The binder covers a mixed surface on a ParB/Sulfiredoxin domain-containing protein, where helices and loops place hydrophobic side chains among acidic and polar ones. It is a 67-residue minibinder with two helices. All structures here are computed, and each effect on binding reflects how a prediction model judges the interface, with nothing measured.

Target sequence: MTNVITISSQKFLDEEIVAEKIAAEDFTVFVSPSFEIDGEEYRLMLDGHHSFAAAKEAGVEPVIIEQDGTDNDTICLLNAGNIDDFLAVNRNDCDFYDISTGRDVW

Starting binder: QSSSEEYADYRRRKEFRHRVILPYALGLNEIERQIEAAGGDRARVAELEREYAGLRAEMDYAEMVLP

This is the structural model for those sequences.
Amino acid sequence: MTNVITISSQKFLDEEIVAEKIAAEDFTVFVSPSFEIDGEEYRLMLDGHHSFAAAKEAGVEPVIIEQDGTDNDTICLLNAGNIDDFLAVNRNDCDFYDISTGRDVW
Amino acid sequence: QSSSEEYADYRRRKEFRHRVILPYALGLNEIERQIEAAGGDRARVAELEREYAGLRAEMDYAEMVLP
Repeated sequence: MTNVITISSQKFLDEEIVAEKIAAEDFTVFVSPSFEIDGEEYRLMLDGHHSFAAAKEAGVEPVIIEQDGTDNDTICLLNAGNIDDFLAVNRNDCDFYDISTGRDVW
Repeated sequence: QSSSEEYADYRRRKEFRHRVILPYALGLNEIERQIEAAGGDRARVAELEREYAGLRAEMDYAEMVLP
């Protein structure tokens, strides 16, 4: 079984939005296709950061949906093998971290 | 607390980064395809490599100055 590390570059959250996600039972998280760096397989959380936090607070497993190039226009960079540019376009408030451990990955 | 205002500011910065940086990255990706298509045409490849380097420098600068 191949372990795919789900990463994020967003730590800033609006607590009111998290509460809305819990109340709505919206625990859906959108991720990129997987990509490989130094022998490890990763996927980037593209959307649903509040839903992920809501799922964690509610003790519920999030629903993971992989997007493709019709869903997110940055994914064409990833499909072309331009991983660094894909990450640069999608970088937010912090370095990329493993959402399961909270540790920076690079 | 002003968390919703902080989040709105955060969303604006994220959207600005996407709107500014993505066009550069897409342009670089297209130049790579054109270099591949040019094959052994050394003059055309050299021209495209200069265009790539210029556009890459612009993207790097834009990334450096973004919030």

At the start, the binder's first helix runs from the target's F12, past N92, V89 and L77, to N82, while its second helix reaches the target's D85. Each design below changes the current lead, which is initially this starting binder.

## Design 1: R56A

Problem: Would swapping the current lead for the R56A variant improve predicted binding?

Solution: No, it is a large setback. The binder's R56, on the second helix, forms a salt bridge with the target's D85. Alanine has neither the charge nor the reach, and the model can no longer place the binder reliably. This charge pair probably anchors the helix.

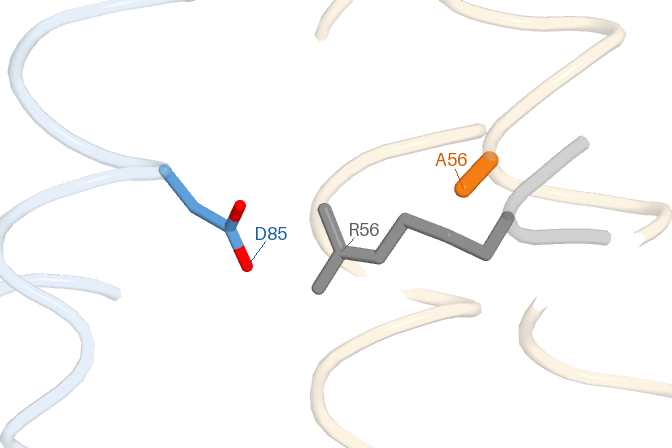
R56A beside D85, with the old side chain in gray, the new one in orange and target residues in blue. In every panel, a dashed line is a polar contact in that particular model; the text follows the consensus of the predictions, so the two can differ.

## Design 2: E32L

Problem: Does E32L help or harm predicted binding?

Solution: It harms it greatly. The binder's E32, late in the first helix, hydrogen bonds to the target's N82. Leucine cannot do so and finds no lasting partner, and the binder's L26 also loses contact with the target's L77. The polar link may hold this end of the helix down.

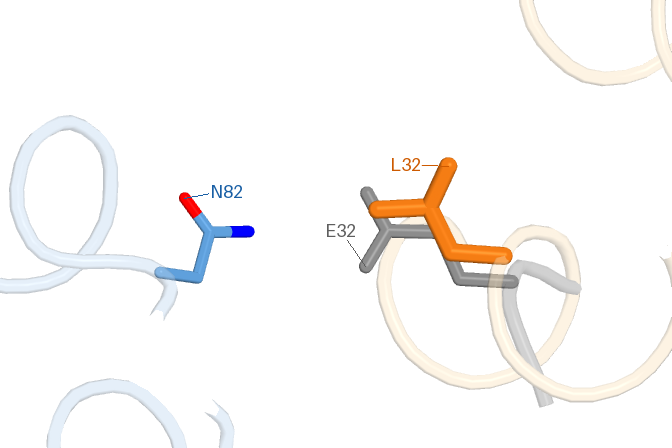
E32L and the target's N82.

## Design 3: E63Y

Problem: Is E63Y good or bad for predicted binding?

Solution: Bad. On the second helix, E63 only grazes the target's A88, whereas tyrosine rests against it and hydrogen bonds to the backbone of A88 and V89. The binder's R11 gains a salt bridge to the target's D47, but its R17 loses a hydrogen bond to the target's R91 backbone. That loss may matter, though the contacts do not clearly explain the decline.

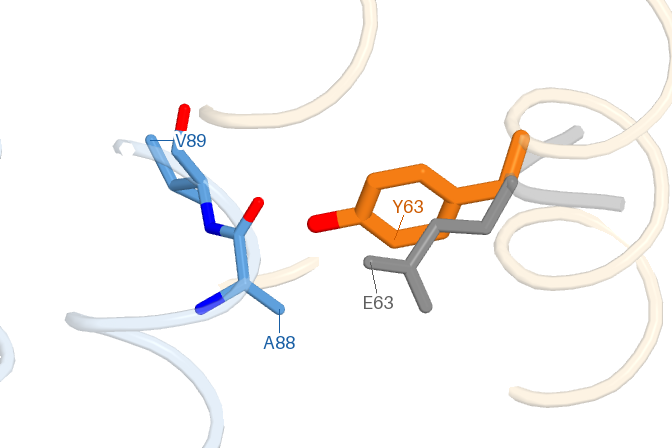
E63Y with the target's A88 and V89.

## Design 4: L28F

Problem: Would the L28F variant be expected to bind better than the current lead?

Solution: No, it is a setback. L28, on the first helix, hardly reaches the target's D85. Phenylalanine presses against that acid, and the binder's E32 now lies near it too. A greasy ring and a second negative charge are plausibly poor neighbors for a carboxylate.

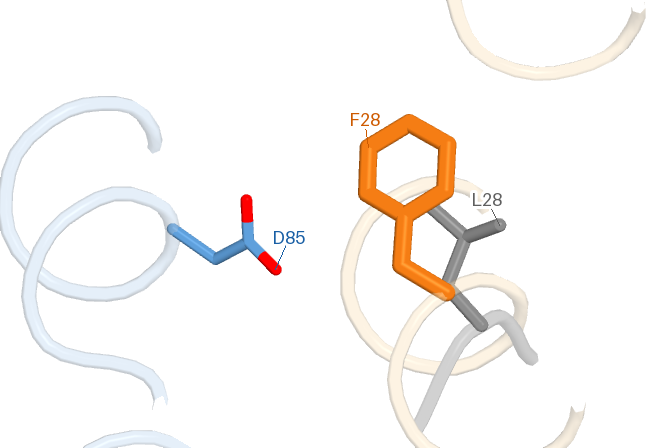
L28F next to the target's D85.

## Design 5: L28K

Problem: In the prediction, does L28K help or harm binding?

Solution: It harms it. Lysine turns leucine's glancing contact into a salt bridge with the target's D85, and the binder's A25 and M59 settle against that residue. However, the binder's R56 loses its own bridge to D85. Both replacements at position 28 seem to disturb an acid that already has a suitable partner.

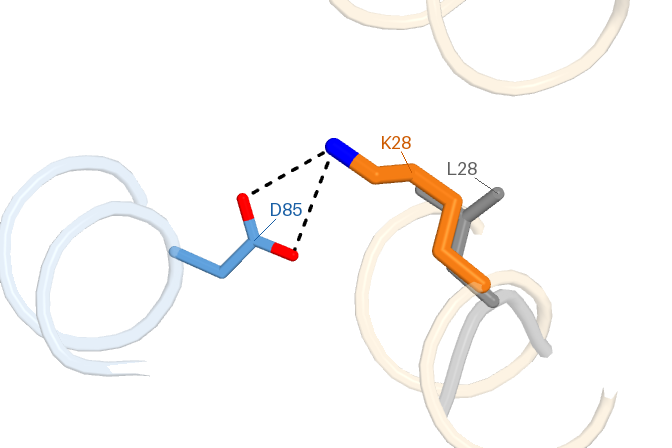
L28K next to the target's D85.

## Design 6: E6F, K14R, E32S

Problem: Good or bad for modelled binding: E6F, K14R and E32S together?

Solution: Very bad. In the current lead, E6 lies against the target's F12, K14 lies against its N92, and E32 bonds to its N82. The variant has no dependable docking position. Serine may be too short to reach N82, but the three effects cannot be separated.

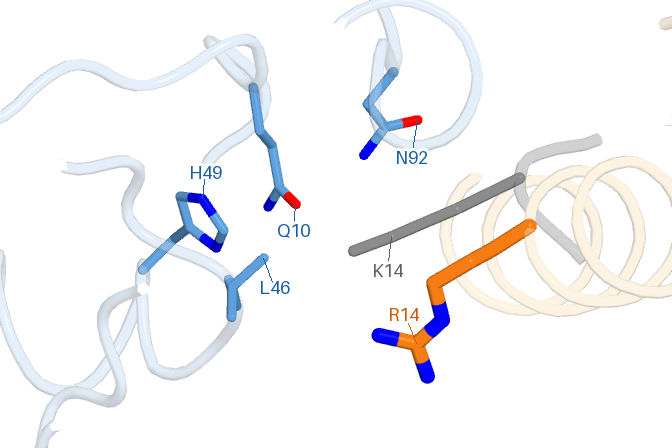
K14R among the target's Q10, L46, H49 and N92.

## Design 7: I21V

Problem: Would moving to I21V improve predicted binding?

Solution: No, it is a lateral change. Midway along the first helix, I21 makes a hydrophobic contact with the target's V89. Valine keeps it, so isoleucine's extra carbon appears to add little. The current lead stays.

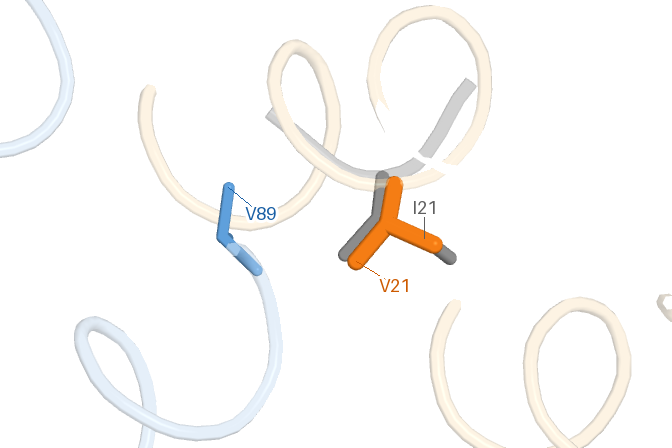
I21V facing the target's V89.

## Design 8: E6I, Y7F, L22Y

Problem: Are E6I, Y7F and L22Y together predicted to help or harm?

Solution: They harm binding severely, and the model finds no convincing complex. Beforehand, E6 touches the target's F12, Y7 nestles among its F12, D14, I17 and H50, and L22 meets its T74 and V89. Tyrosine might crowd the space that L22 fills, but no change is tested alone.

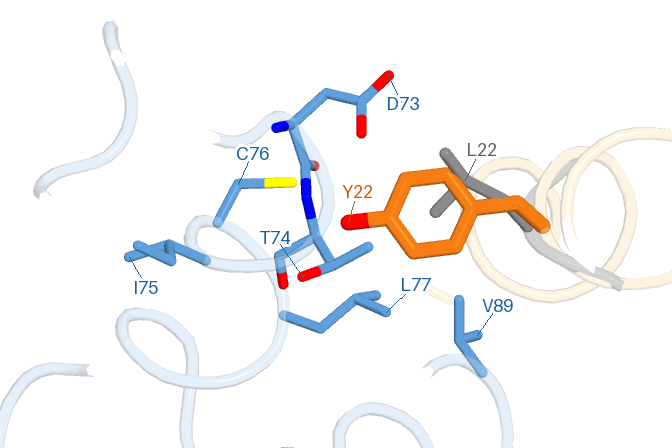
L22Y, laid onto the earlier design's pose, with the target's D73, T74, I75, C76, L77 and V89.

## Design 9: I21L

Problem: Is I21L good or bad for computed binding?

Solution: Good, and it becomes the current lead. Leucine keeps isoleucine's contact with the target's V89. Nearby, the binder's H18 now lies against the target's T74 and V89, and its A25 against D85. Leucine branches farther from the backbone than isoleucine or valine, which may let the helix seat more closely.

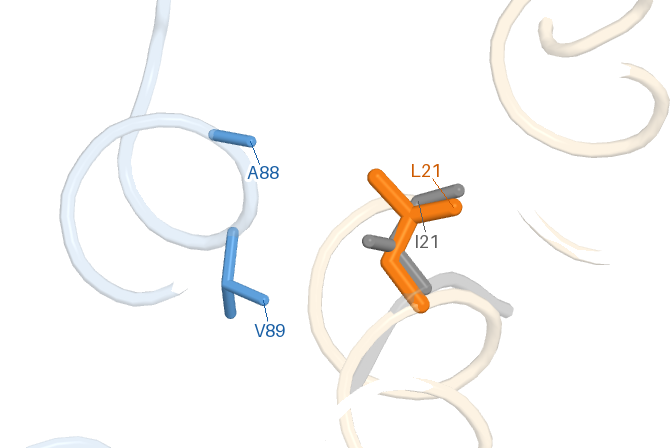
I21L with the target's A88 and V89.

## Design 10: Q1M, S2G, L21F

Problem: Would adopting Q1M, S2G and L21F improve predicted binding?

Solution: No, it is a setback. Positions 1 and 2, in the opening loop, have no persistent target contact before or after. Phenylalanine at 21 only brushes the target's V89, where leucine sits snugly. The binder's Y10 also loses the target's N92, and its R17 loses a bond to the A88 backbone. A poorly fitting ring is the likeliest cause, though it is not isolated.

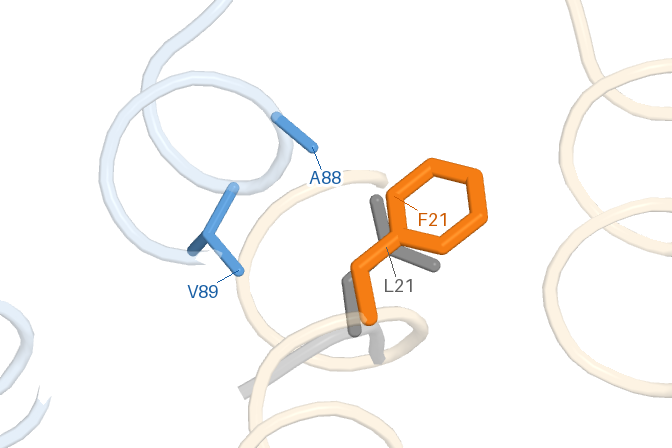
L21F with the target's A88 and V89.

## Design 11: E6H

Problem: Does E6H help or harm modelled binding?

Solution: Neither, really. Near the start of the first helix, histidine leans on the target's F12 as glutamate does. The binder's S3 gains a hydrogen bond to the target's D14 without evident benefit, and the change is not kept.

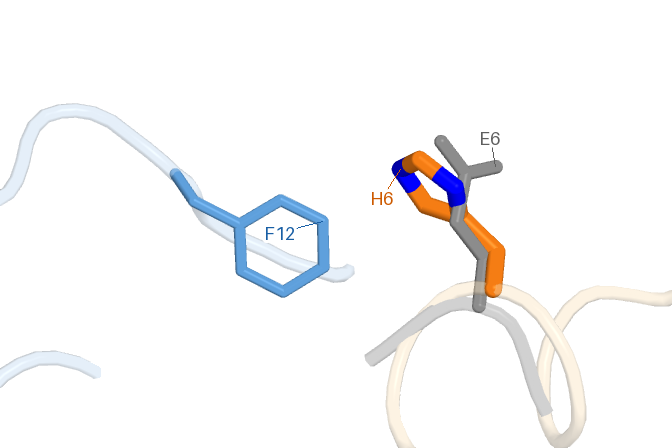
E6H against the target's F12.

## Design 12: L21M, L22I, A25M

Problem: Good or bad for predicted binding: L21M, L22I and A25M?

Solution: Very bad. M21 largely loses leucine's contact with the target's V89. I22 keeps the target's D73 and T74 but gives up L77 and V89, while M25 adds V89 to alanine's contacts with L77 and D85. The binder's H18 gains a bond to the target's V89 backbone, but R17 loses its bonds to the A88 and R91 backbones, and E32 its bond to N82. Reshaping this hydrophobic face probably shifts the helix.

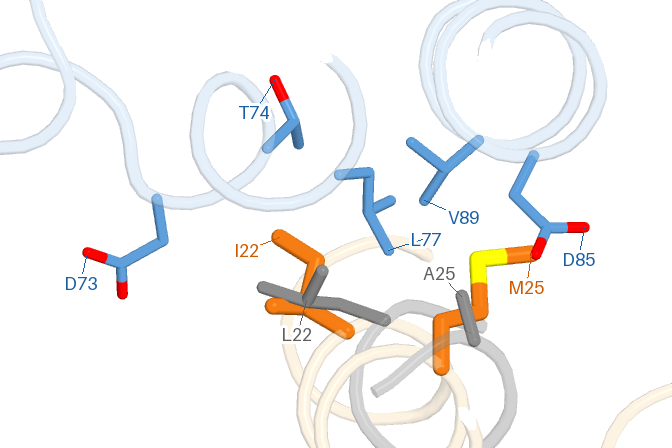
L22I and A25M with the target's D73, T74, L77, D85 and V89.

## Design 13: Y10R, L21N, R56F

Problem: Would a variant with Y10R, L21N and R56F be expected to outdo the current lead?

Solution: No, it is a large setback, leaving the binder's placement uncertain. The changes remove a ring that touches the target's Q10, F12, N92 and D93, put a polar amide opposite its V89, and take away the charge paired with its D85. Design 1 suggests that losing R56 could be enough, but all three may contribute.

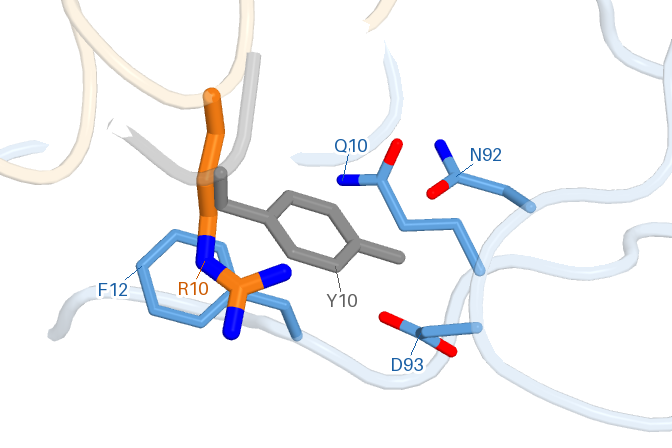
Y10R with the target's Q10, F12, N92 and D93.

## Design 14: E6V

Problem: Is E6V predicted to help or harm binding?

Solution: Neither, really. Valine touches the target's F12, just as glutamate and histidine do. Such different side chains faring alike suggests an undemanding position. The current lead stays.

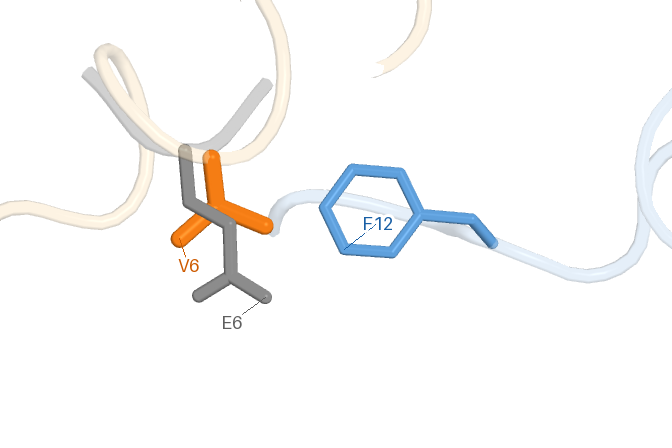
E6V against the target's F12.

## Design 15: H18R

Problem: Is H18R good or bad for predicted binding?

Solution: Very good, and it becomes the current lead. In the middle of the first helix, arginine keeps histidine's contacts with the target's T74 and V89. The binder's R17 now rests against the target's R91, while its Y10 lets go of N92. These small shifts do not explain so large a gain. Arginine's long, positive side chain may suit this generally acidic surface.

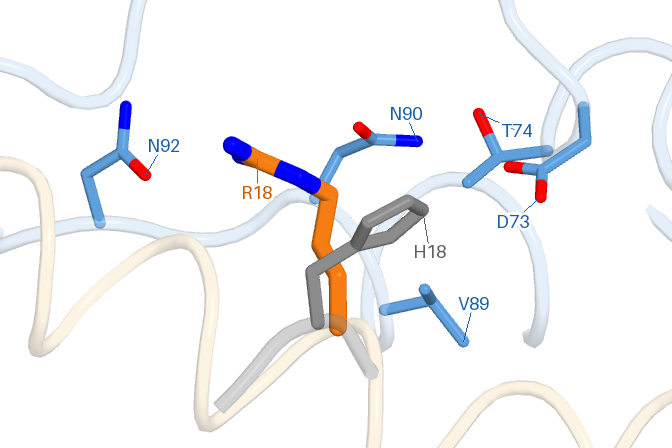
H18R with the target's D73, T74, V89, N90 and N92.

## Design 16: Y10F

Problem: Would switching to Y10F improve computed binding?

Solution: No, it is a lateral change and is not kept. Phenylalanine retains tyrosine's contacts with the target's Q10, F12 and D93 and adds N92. The hydrogen bond to D93 disappears, as does the salt bridge from the binder's R11 to the target's D47. The ring seems to matter more than its hydroxyl.

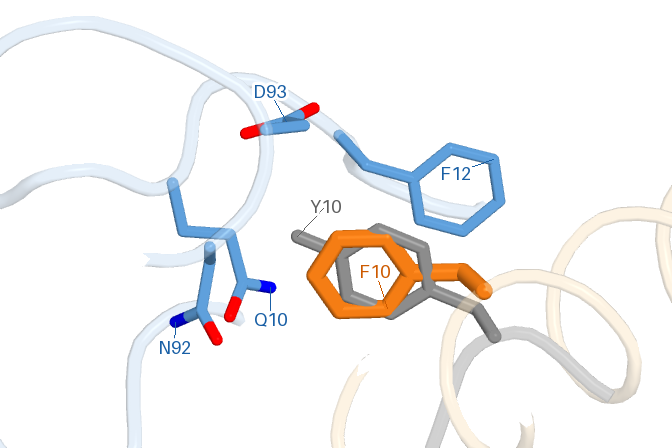
Y10F with the target's Q10, F12, N92 and D93.

## Design 17: E6K, M59F, D60N

Problem: Do E6K, M59F and D60N together help or harm predicted binding?

Solution: They help, and all three enter the current lead. On the second helix, M59 only skims the target's D85 and V89, whereas phenylalanine lies against A88 and V89. K6 leaves the target's F12 and just reaches D14, and position 60 has no stable contact either way. The binder's K14 and R18 gain hydrogen bonds to the target's N92, though its A25 loses D85. Better hydrophobic coverage and a more positive charge are both plausible causes, so no single change earns the credit.

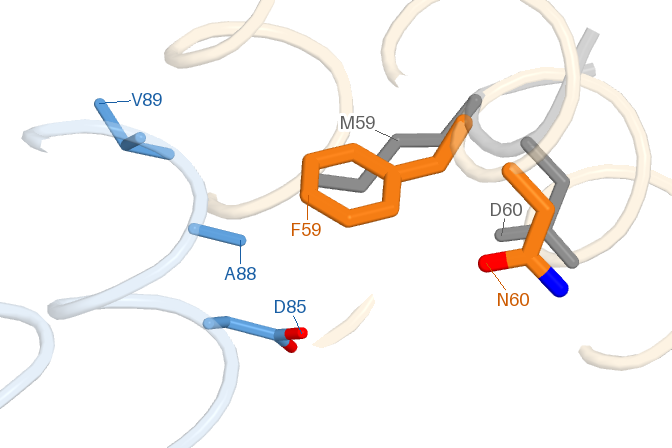
M59F and D60N with the target's D85, A88 and V89.

## Design 18: S3E, Y7F, E32L

Problem: Good or bad for modelled binding: S3E, Y7F and E32L?

Solution: Bad. S3 hydrogen bonds to the target's D14 and E16, while glutamate loses those bonds and brings a like charge near D14. F7 keeps tyrosine's contacts with the target's F12, I17 and H50, and L32 again drops the bond to its N82. A new backbone bond from the binder's S4 to D14 does not rescue the design. E32L is harmful alone in design 2, and repulsion at position 3 may add to the cost.

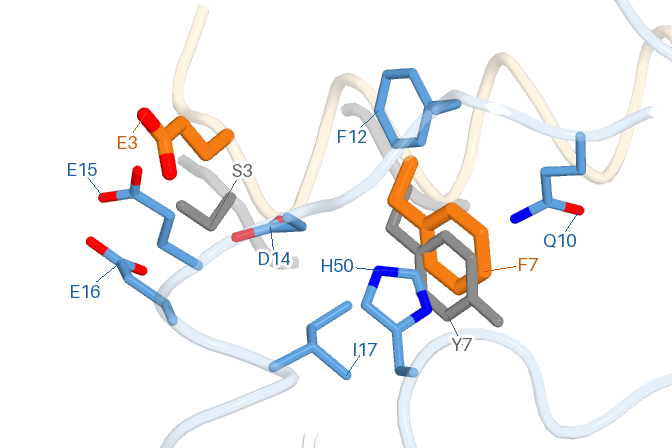
Y7F and S3E with the target's Q10, F12, D14, E15, E16, I17 and H50.

## What this target wants

The best design overall is design 17, carrying E6K, H18R, I21L, M59F and D60N. It is predicted to bind far better than the starting binder, with a confidently modelled interface.

Final binder: QSSSEKYADYRRRKEFRRRVLLPYALGLNEIERQIEAAGGDRARVAELEREYAGLRAEFNYAEMVLP

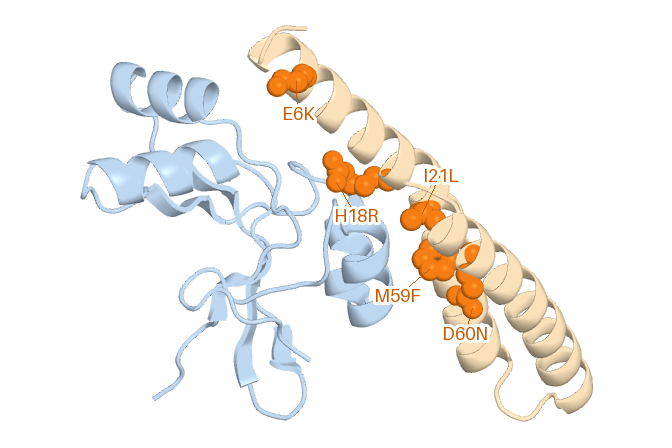
The final complex, with the target in pale blue, the binder in pale orange and side chains that differ from the start as orange spheres.

The predictions favor a hydrophobic center over the target's V89, L77 and A88. Leucine is the best residue tried at binder position 21. L22, A25 and F59 complete the patch, although none is tested alone. Toward the binder's N-terminus, aromatic rings at 7 and 10 cover the target's F12, while position 6 accepts varied side chains.

Around that center, the predictions favor matched polar partners: the binder's R56 for the target's D85, its E32 for N82, and arginine at 18 near V89, N90 and N92. The final model also pairs the binder's R11 and R19 with the target's D47 and D73, and its S3 with D14 and E16.

They disfavor removing R56 or E32, crowding the target's D85 from position 28, and placing tyrosine at 63. Combinations that reshape positions 21, 22 and 25 together, or put an acid at 3, also fare poorly. A new contact is not enough by itself, since several designs gain one and are still predicted to bind worse.